The surface covered by the binder combined an exposed strand edge, several loops bearing hydrophobic and aromatic side chains, and a patch of mixed charge. It belonged to a PHD finger family protein / bromo-adjacent (BAH) domain-containing protein from Apioideae.

Target sequence, possibly only part of the protein: MSNTRNRKHNPDFYSLGGSGEIVRAGDCVLLKPSQPDKEPYVARVQKIKTDTRGNVMVTVRWYYRPEEASGGRRKFHGVKELFLSDHYDTQSAKTIEGKCIVHSFEDYTKLEHVGAADYYSRFEYKARTKKITPVRVAVYCKCEMPYNPDYLMMQCDDCKGWFHPHCLKMTIAEAKQLNNYVCDKCSS

Starting minibinder, 63 residues: PRIQMTFAERIMKKAKDANKEELEEMLKQLIERLKVAEEQGFSDEDMIKELKKMIEKLKKKIQ

This is the structural model for those sequences.
């Protein structure tokens, strides 16, 4: 029996009215914030569907800004850092303001051009339990913090460890002028 | 020593060949980074000074 079901199947894409950009499942998007002076919400589109009235809806998986998660923004969180959450939701596709890319941390640190729509994630946030995973990642410097790509680091010539000039009470200019750097442990 | 450049430094490197629209976008990104740096509890006055210098440099280039 041939399937004669009507036109209510889920669309494969949504075209943004302003730019004509195409949004598909798997894409990351910027959504209109609750107040006009706030930063947009960020989400991964899981599915595009049409409601019974013909409105285009998206199911999304939210990214959280560190400020939005329990514990707040930490010193090692970069400006473009987001947490992939386990919070799913449904939004009108009309609230989508644009596309963005949420890179892996490794890919983000390799970008030649960082645009306003480039973000990264290396942590997941479980919204119900307020837990952030992974619990441990590589740390650097005597402050023992994860790498923040918005802060400059210099390498010890001996141990190849990475250190913040600030943690050594050194300016960026001083660090850049050094011929060599050997950390306190290596030089003792 | 080897230096791990910040994204602000990478932006400035690319700004040499950027058109006006690109420079305005780069400026917005530097201002965002300055805002977050000033609000974080990790006080790095030297980094804040360097960001301010970069912002002024881009403003001049846009003129």
């Amino acid at each position: 029996m041939s399937n004669t079901r009507n036109r209510k199947h889920n669309p494969d894409f949504y075209s943004l009215g302003g730019s004509g950009e195409i949004v598909r499942a798997g894409d990351c998007v910027l959504l209109k914030p609750s107040q006009p002076d706030k930063e947009p919400y960020v989400a991964r589109v899981q599915k595009i569907k049409t409601d019974t009235r013909g409105n285009v809806m998206v199911t999304v998986r939210w990214y959280y800004r560190p400020e939005e998660a329990s514990g707040g923004r930490r010193k090692f969180h970069g400006v473009k850092e987001l947490f992939l959450s386990d919070h799913y939701d449904t939004q009108s596709a009309k609230t989508i303001e644009g596309k963005c890319i949420v890179h892996s941390f490794e890919d983000y640190t390799k970008l030649e051009h960082v645009g306003a729509a480039d973000y990264y994630s290396r942590f997941e946030y479980k919204a119900r339990t307020k837990k952030i995973t992974p619990v441990r990642v590589a740390v650097y410097c005597k402050c023992e913090m994860p790498y923040n790509p918005d802060y400059l680091m210099m390498q010890c010539d001996d141990c190849k460890g990475w250190f913040h000039p600030h943690c050594l009470k050194m300016t960026i200019a001083e660090a850049k002028q050094l011929n060599n750097y050997v950390c306190d442990k290596c030089s003792s | 020593p080897r230096i791990q450049m910040t994204f602000a430094e990478r932006i400035m490197k690319k700004a040499k060949d950027a058109n006006k629209e690109e420079l305005e976008e780069m400026l917005k990104q530097l201002i965002e980074r300055l805002k977050v740096a000033e609000e974080q509890g990790f006080s790095d006055e030297d980094m804040i000074k360097e960001l301010k210098k970069m912002i002024e440099k881009l403003k001049k280039k846009i003129q």

The binder's extended N-terminus paired with the target strand from Met153 to Gln155. Helix 1 lay against target Tyr108, Val114 and Pro149, helix 2 crossed Arg73 and Val79, and the following loop and helix 3 reached Tyr151, His166 and Ile172. All structures and binding outcomes here are predictions, with no laboratory measurement behind them.

Phe42Met came out ahead of the starting design in the prediction. In the loop after helix 2, the phenylalanine had rested against target Lys75, whereas methionine lay against Tyr151. Binder Ile11 also gained contact with target Val114. A flexible, nonpolar side chain may have found a better partner in the tyrosine ring. The change was kept.

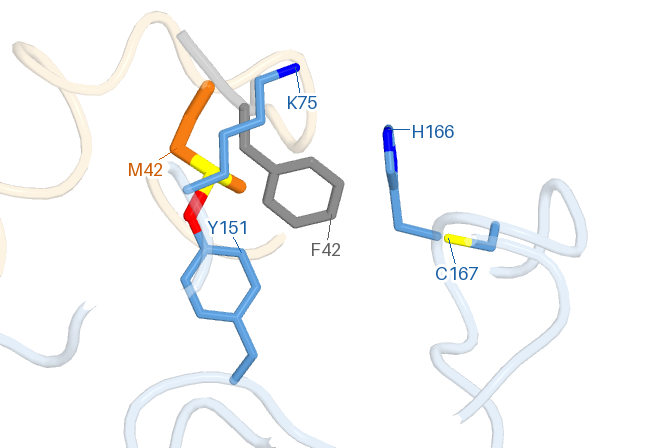
Phe42Met, with the old side chain in gray, the new one in orange, and target Lys75, Tyr151, His166 and Cys167 in blue. Throughout, dashed lines are the polar contacts of just the one model drawn; the text goes by what most predictions agree on, which may be fewer bonds.

Adding Phe7Leu increased predicted affinity, and this change was also carried forward. At the start of helix 1, leucine retained the contacts with target Tyr108, Val114 and Pro149, gave up Thr109, and made a backbone hydrogen bond with Pro149. The smaller side chain may have let the helix sit more comfortably, although binder Ile11 lost its contact and Gln40 lost hydrogen bonds to the target backbone.

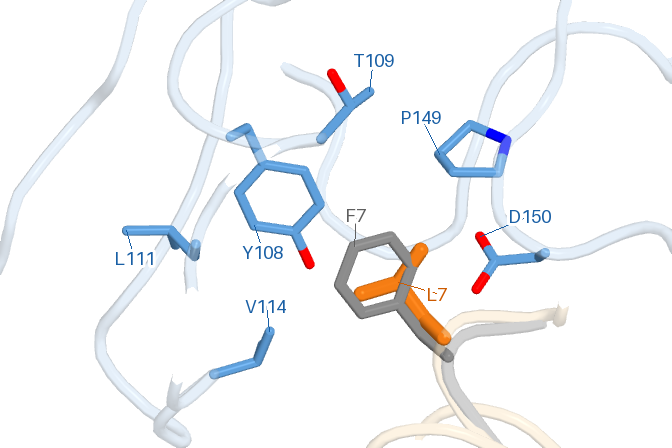
Phe7Leu among target Tyr108, Thr109, Val114 and Pro149.

Gln4Ala was predicted to be harmless but brought no gain, and was not kept. Alanine in this N-terminal position lost contact with target Tyr147 while preserving contact with Trp162 and the backbone hydrogen bond with Met153. This suggested that the main chain did most of the work here.

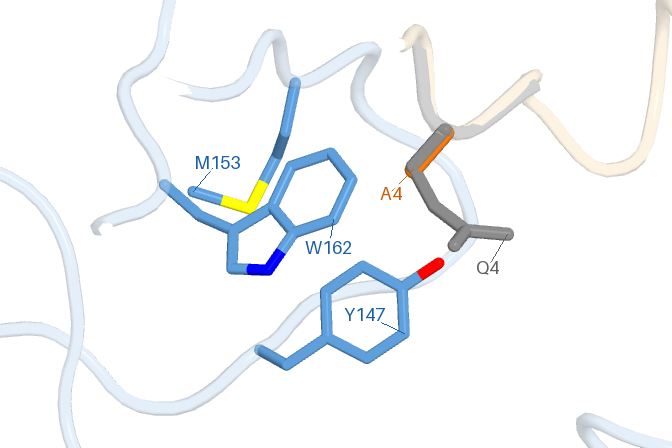
Gln4Ala beside target Tyr147, Met153 and Trp162.

The Pro1Gln/Gln40Tyr design was expected to be a far weaker binder than the best design so far and was discarded. The terminal proline had nestled among target Met154, Leu178, Asn180 and Tyr181, but glutamine only grazed Gln155 and Trp162. On helix 2, Tyr40 stayed against target Arg73 and added a hydrogen bond to Glu67. Binder Leu7 lost its hold on target Tyr108 and Pro149. Displacement of the N-terminal region could explain the result, though neither change was isolated.

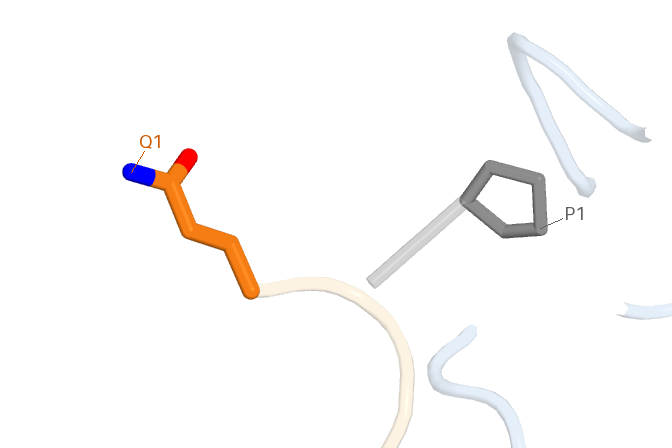
Pro1Gln, with the old binder laid onto the new pose.

With Glu50Asp, predicted binding was weaker, so glutamate stayed. Both acidic side chains, on helix 3, only brushed target Ile172, and the contacts did not explain the loss. Aspartate's lower tendency to form helices may have contributed.

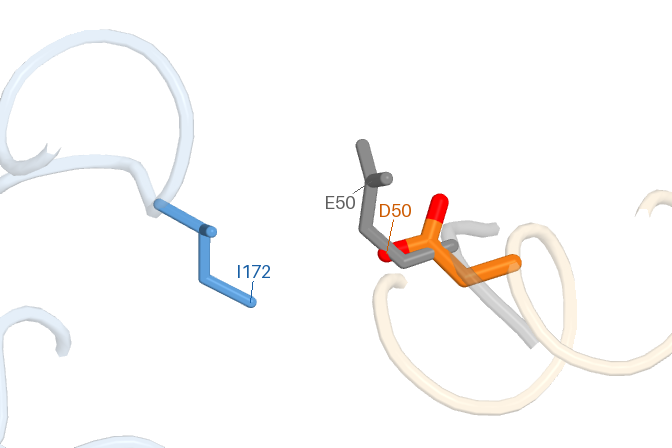
Glu50Asp near target Ile172.

Leu7Ile/Ile11Tyr/Val36Ala/Glu50Asp came out far behind in the prediction and was dropped. On helix 1, Ile7 kept leucine's partners and Tyr11 hydrogen-bonded to the backbone of target Val114, while Asp50 on helix 3 settled against Ile172. The losses fell on helix 2, where Ala36 no longer reached target Arg73, and binder Glu25 and Gln29 lost hydrogen bonds to target Ala116 and Val114. The bulky tyrosine may have competed with helix 2 for that loop, compounding the predicted cost of Asp50.

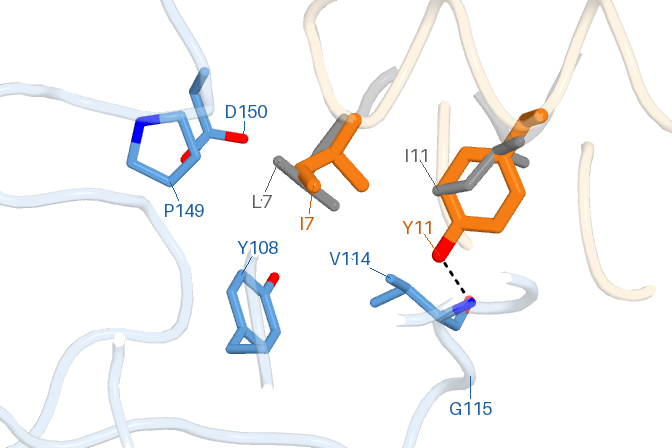
Leu7Ile and Ile11Tyr with target Tyr108, Val114, Gly115 and Pro149.

Predicted affinity decreased with Pro1Gly/Glu32Gln/Ser43Asn/Met47Gln, which was also set aside. Gly1 exchanged proline's packing for a backbone hydrogen bond with target Asn179. On helix 2, Gln32 removed a negative charge near target Glu39 but sacrificed a salt bridge with Lys80. Loop residue Asn43 skimmed target His166, and Gln47 on helix 3 stayed against Tyr151 while bonding to the Asp150 backbone. The new hydrogen bonds apparently did not repay the losses, but no single change could be blamed.

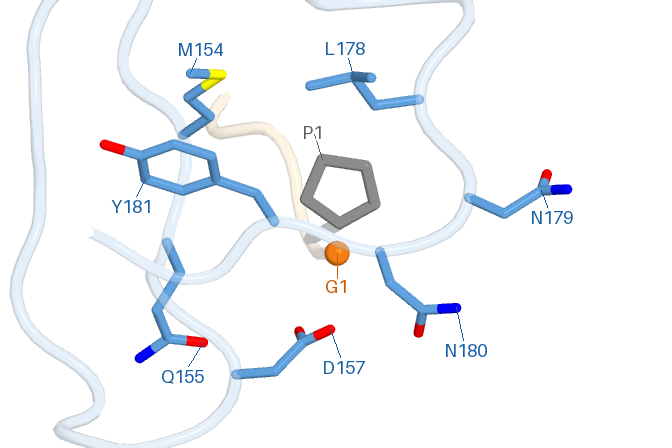
Pro1Gly with target Met154, Leu178, Asn179, Asn180 and Tyr181.

Arg33Val/Ser43Asn was predicted to be helpful and became the best design so far. On helix 2, valine kept arginine's contact with target Val79 but lost its hydrogen bond to Tyr108 and salt bridge with Asp150. Asn43 made only a glancing contact with target His166. Elsewhere, binder Arg10 and Met42 gained hydrogen bonds to target Tyr108 and Tyr151, while binder Leu7 lost some packing and Glu25 a hydrogen bond. A compact nonpolar residue facing Val79 may have allowed the binder to settle differently, although the two changes were not separated.

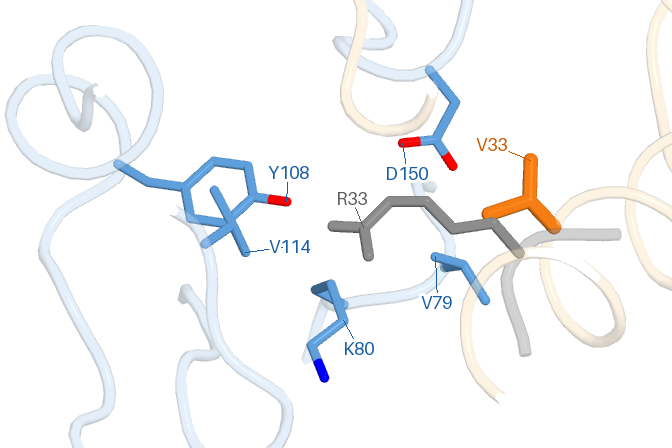
Arg33Val among target Val79, Lys80, Tyr108 and Asp150.

On this new background, Gln4Ala left predicted binding about the same and was not adopted. Contact with target Tyr147 again disappeared, while the Met153 backbone bond and Trp162 contact survived, reinforcing the impression that the glutamine side chain was dispensable.

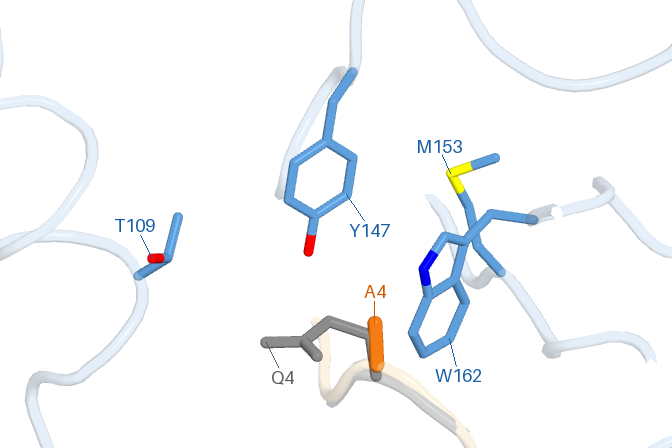
Gln4Ala with target Thr109, Tyr147, Met153 and Trp162.

Met5Pro/Glu32Arg/Gln40Tyr/Lys49Arg was expected to give a stronger binder, and all four changes were carried forward. Where Glu32 had contacted only target Val79, arginine also reached target Glu39 and formed a salt bridge with Glu67, despite lying near the positive Arg65 and Arg73. Tyr40, like the glutamine before it, rested on target Arg73. Pro5 touched the target only lightly, as methionine had, and position 49 on helix 3 still had no lasting contact. Binder Gln4 gained hydrogen bonds to target Thr109 and Tyr147. The new salt bridge and a stiffer N-terminal segment were both plausible causes, but neither was tested alone.

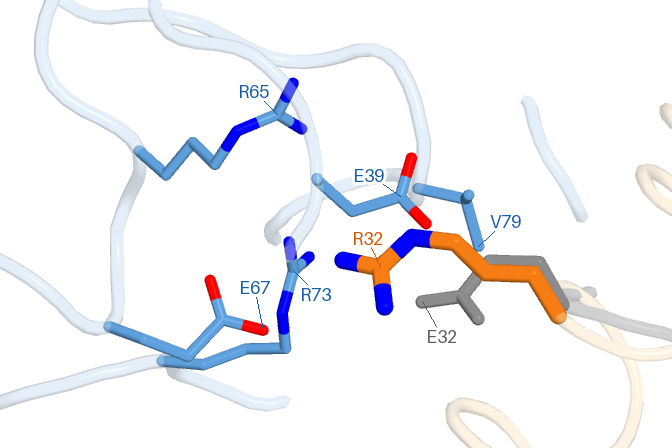
Glu32Arg amid target Glu39, Arg65, Glu67, Arg73 and Val79.

Leu7Val came out level with the best design so far in the prediction, and leucine was retained. Valine preserved the packing and backbone hydrogen bond with target Asp150 but leaned on Val79 instead of Val114, which binder Ile11 now covered. One hydrophobic contact seemed to substitute for another.

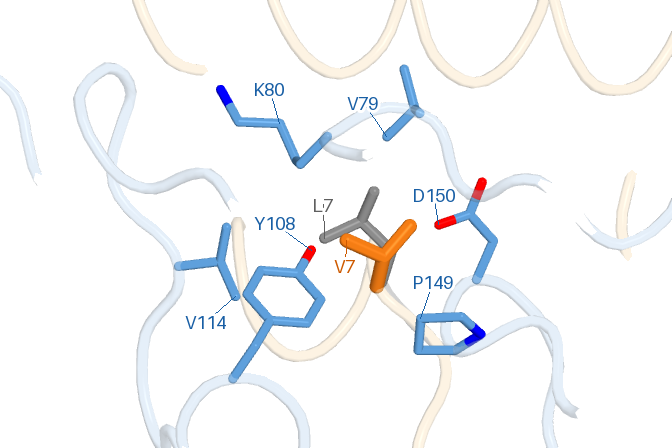
Leu7Val with target Val79, Val114, Pro149 and Asp150.

Predicted affinity was essentially unchanged by Gln4Glu/Thr6Leu/Lys14Tyr/Val36Ser, which was not kept. Glu4 lost the hydrogen bonds to target Thr109 and Tyr147 but lay against Tyr147 and Trp162. Just before helix 1, Leu6 extended threonine's contact with target Leu152 to Tyr151 and Ile172. Tyr14 replaced lysine against target His113. Ser36 largely withdrew from target Arg73 and Val79, and binder Arg32 lost its salt bridge as Lys13 gained one with target Glu112. These gains and losses may have cancelled.

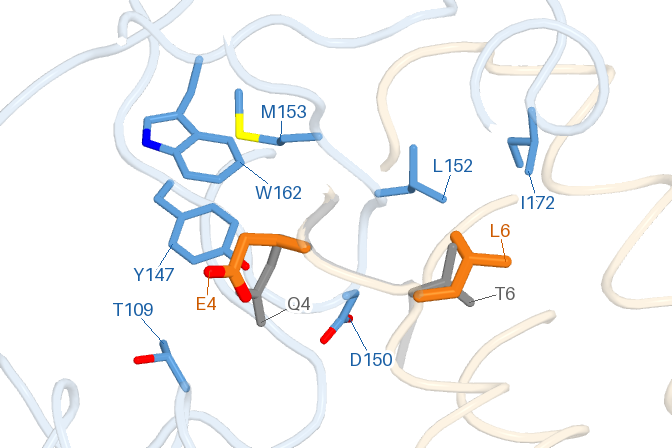
Gln4Glu and Thr6Leu with target Thr109, Tyr147, Leu152, Trp162 and Ile172.

Pro1Gly alone was predicted to be harmless, and without a gain proline stayed. Glycine gave up contacts with target Leu178, Asn180 and Tyr181 for a backbone hydrogen bond with Asn179. On this background, at least, the proline ring appeared replaceable.

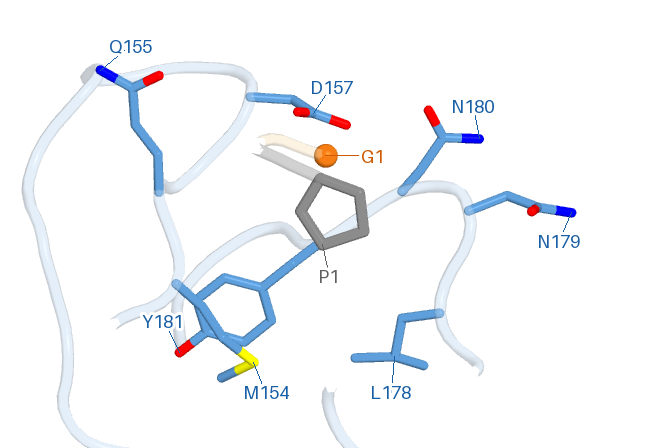
Pro1Gly beside target Leu178, Asn179, Asn180 and Tyr181.

Arg2Asn made no clear difference to predicted binding and was not retained. Asparagine maintained the backbone pairing with target Gln155 and the contact with Trp162, and traded packing against Gln155 for another hydrogen bond to it. The positive charge therefore seemed unnecessary.

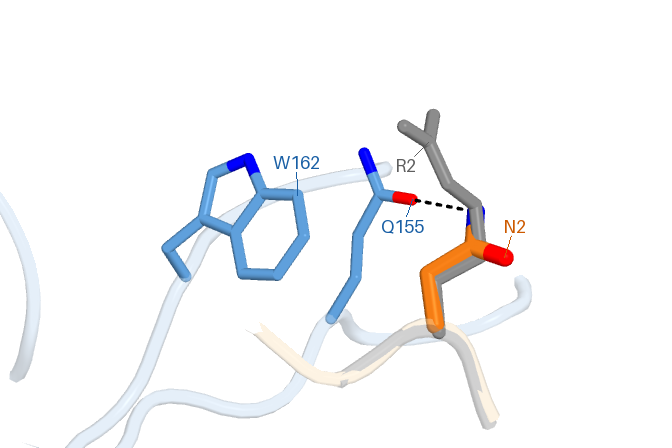
Arg2Asn with target Gln155 and Trp162.

The Gln4Arg/Arg32Asn design was expected to bind about as well as the best design so far, which it did not replace. Arg4 lay along target Tyr147 and Trp162 and kept the Met153 backbone bond, but lacked glutamine's other hydrogen bonds. Asn32 only brushed target Val79, losing both the attraction to Glu67 and the repulsion from Arg65 and Arg73. Either Arg32 offered little net benefit in this mixed patch, or Arg4 compensated against the aromatic rings.

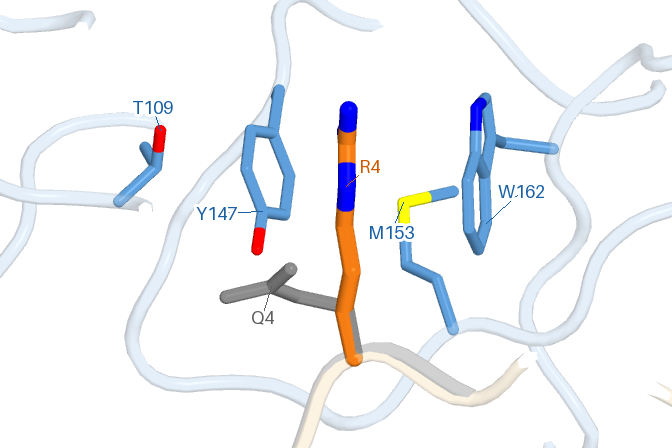
Gln4Arg among target Thr109, Tyr147, Met153 and Trp162.

Pro1Gln/Thr6Ser/Lys13Ala/Met47Leu came out roughly even in the prediction and was not adopted. This time Gln1 stayed against target Leu178 and hydrogen-bonded to the backbones of Asn179 and Tyr181, suggesting that the effect of glutamine here depended on context. Ser6 added contact with target Tyr151, Ala13 on helix 1 kept His113 but lost Glu112, and Leu47 kept Tyr151 but lost Ile172.

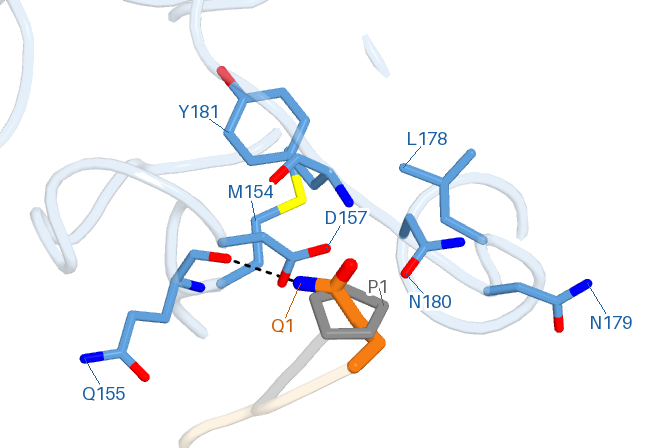
Pro1Gln with target Leu178, Asn179, Asn180 and Tyr181.

The best design overall carried Met5Pro/Phe7Leu/Glu32Arg/Arg33Val/Gln40Tyr/Phe42Met/Ser43Asn/Lys49Arg. Its predicted binding was far stronger than that of the starting design, and its interface was modelled with confidence.

Final sequence: PRIQPTLAERIMKKAKDANKEELEEMLKQLIRVLKVAEEYGMNDEDMIRELKKMIEKLKKKIQ

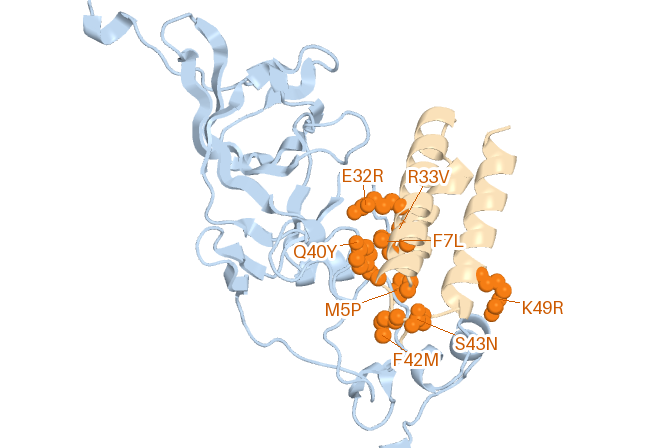
The final complex, with the target in pale blue, the binder in pale orange, and side chains that differ from the start as orange spheres.

Taken together, the predictions favored an extended binder N-terminus whose residues 2 and 4 paired through their backbones with target Gln155 and Met153, with Ile3 against Leu152 and Met154. Side chains at binder positions 1, 2 and 4 could vary. The clearest preferences, each seen in a single change, were for aliphatic residues over phenylalanine: leucine at position 7, later matched by valine, and methionine at position 42 against target Tyr151. Val33 facing target Val79, Arg32 near Glu67 and Tyr40 on Arg73 were favored only within combinations, as were binder Pro5, Asn43 and Arg49. Binder Glu9, paired with target Lys176, and Arg10 and Asp46, bonded to the target backbone, also carried the interface but were never varied.

The predictions disfavored aspartate at binder position 50, and combinations that dislodged the N-terminus together with Leu7 or loosened helix 2 from the target loop spanning Val114 to Ala116. Extra hydrogen bonds or salt bridges were not in themselves a reliable route to stronger predicted binding.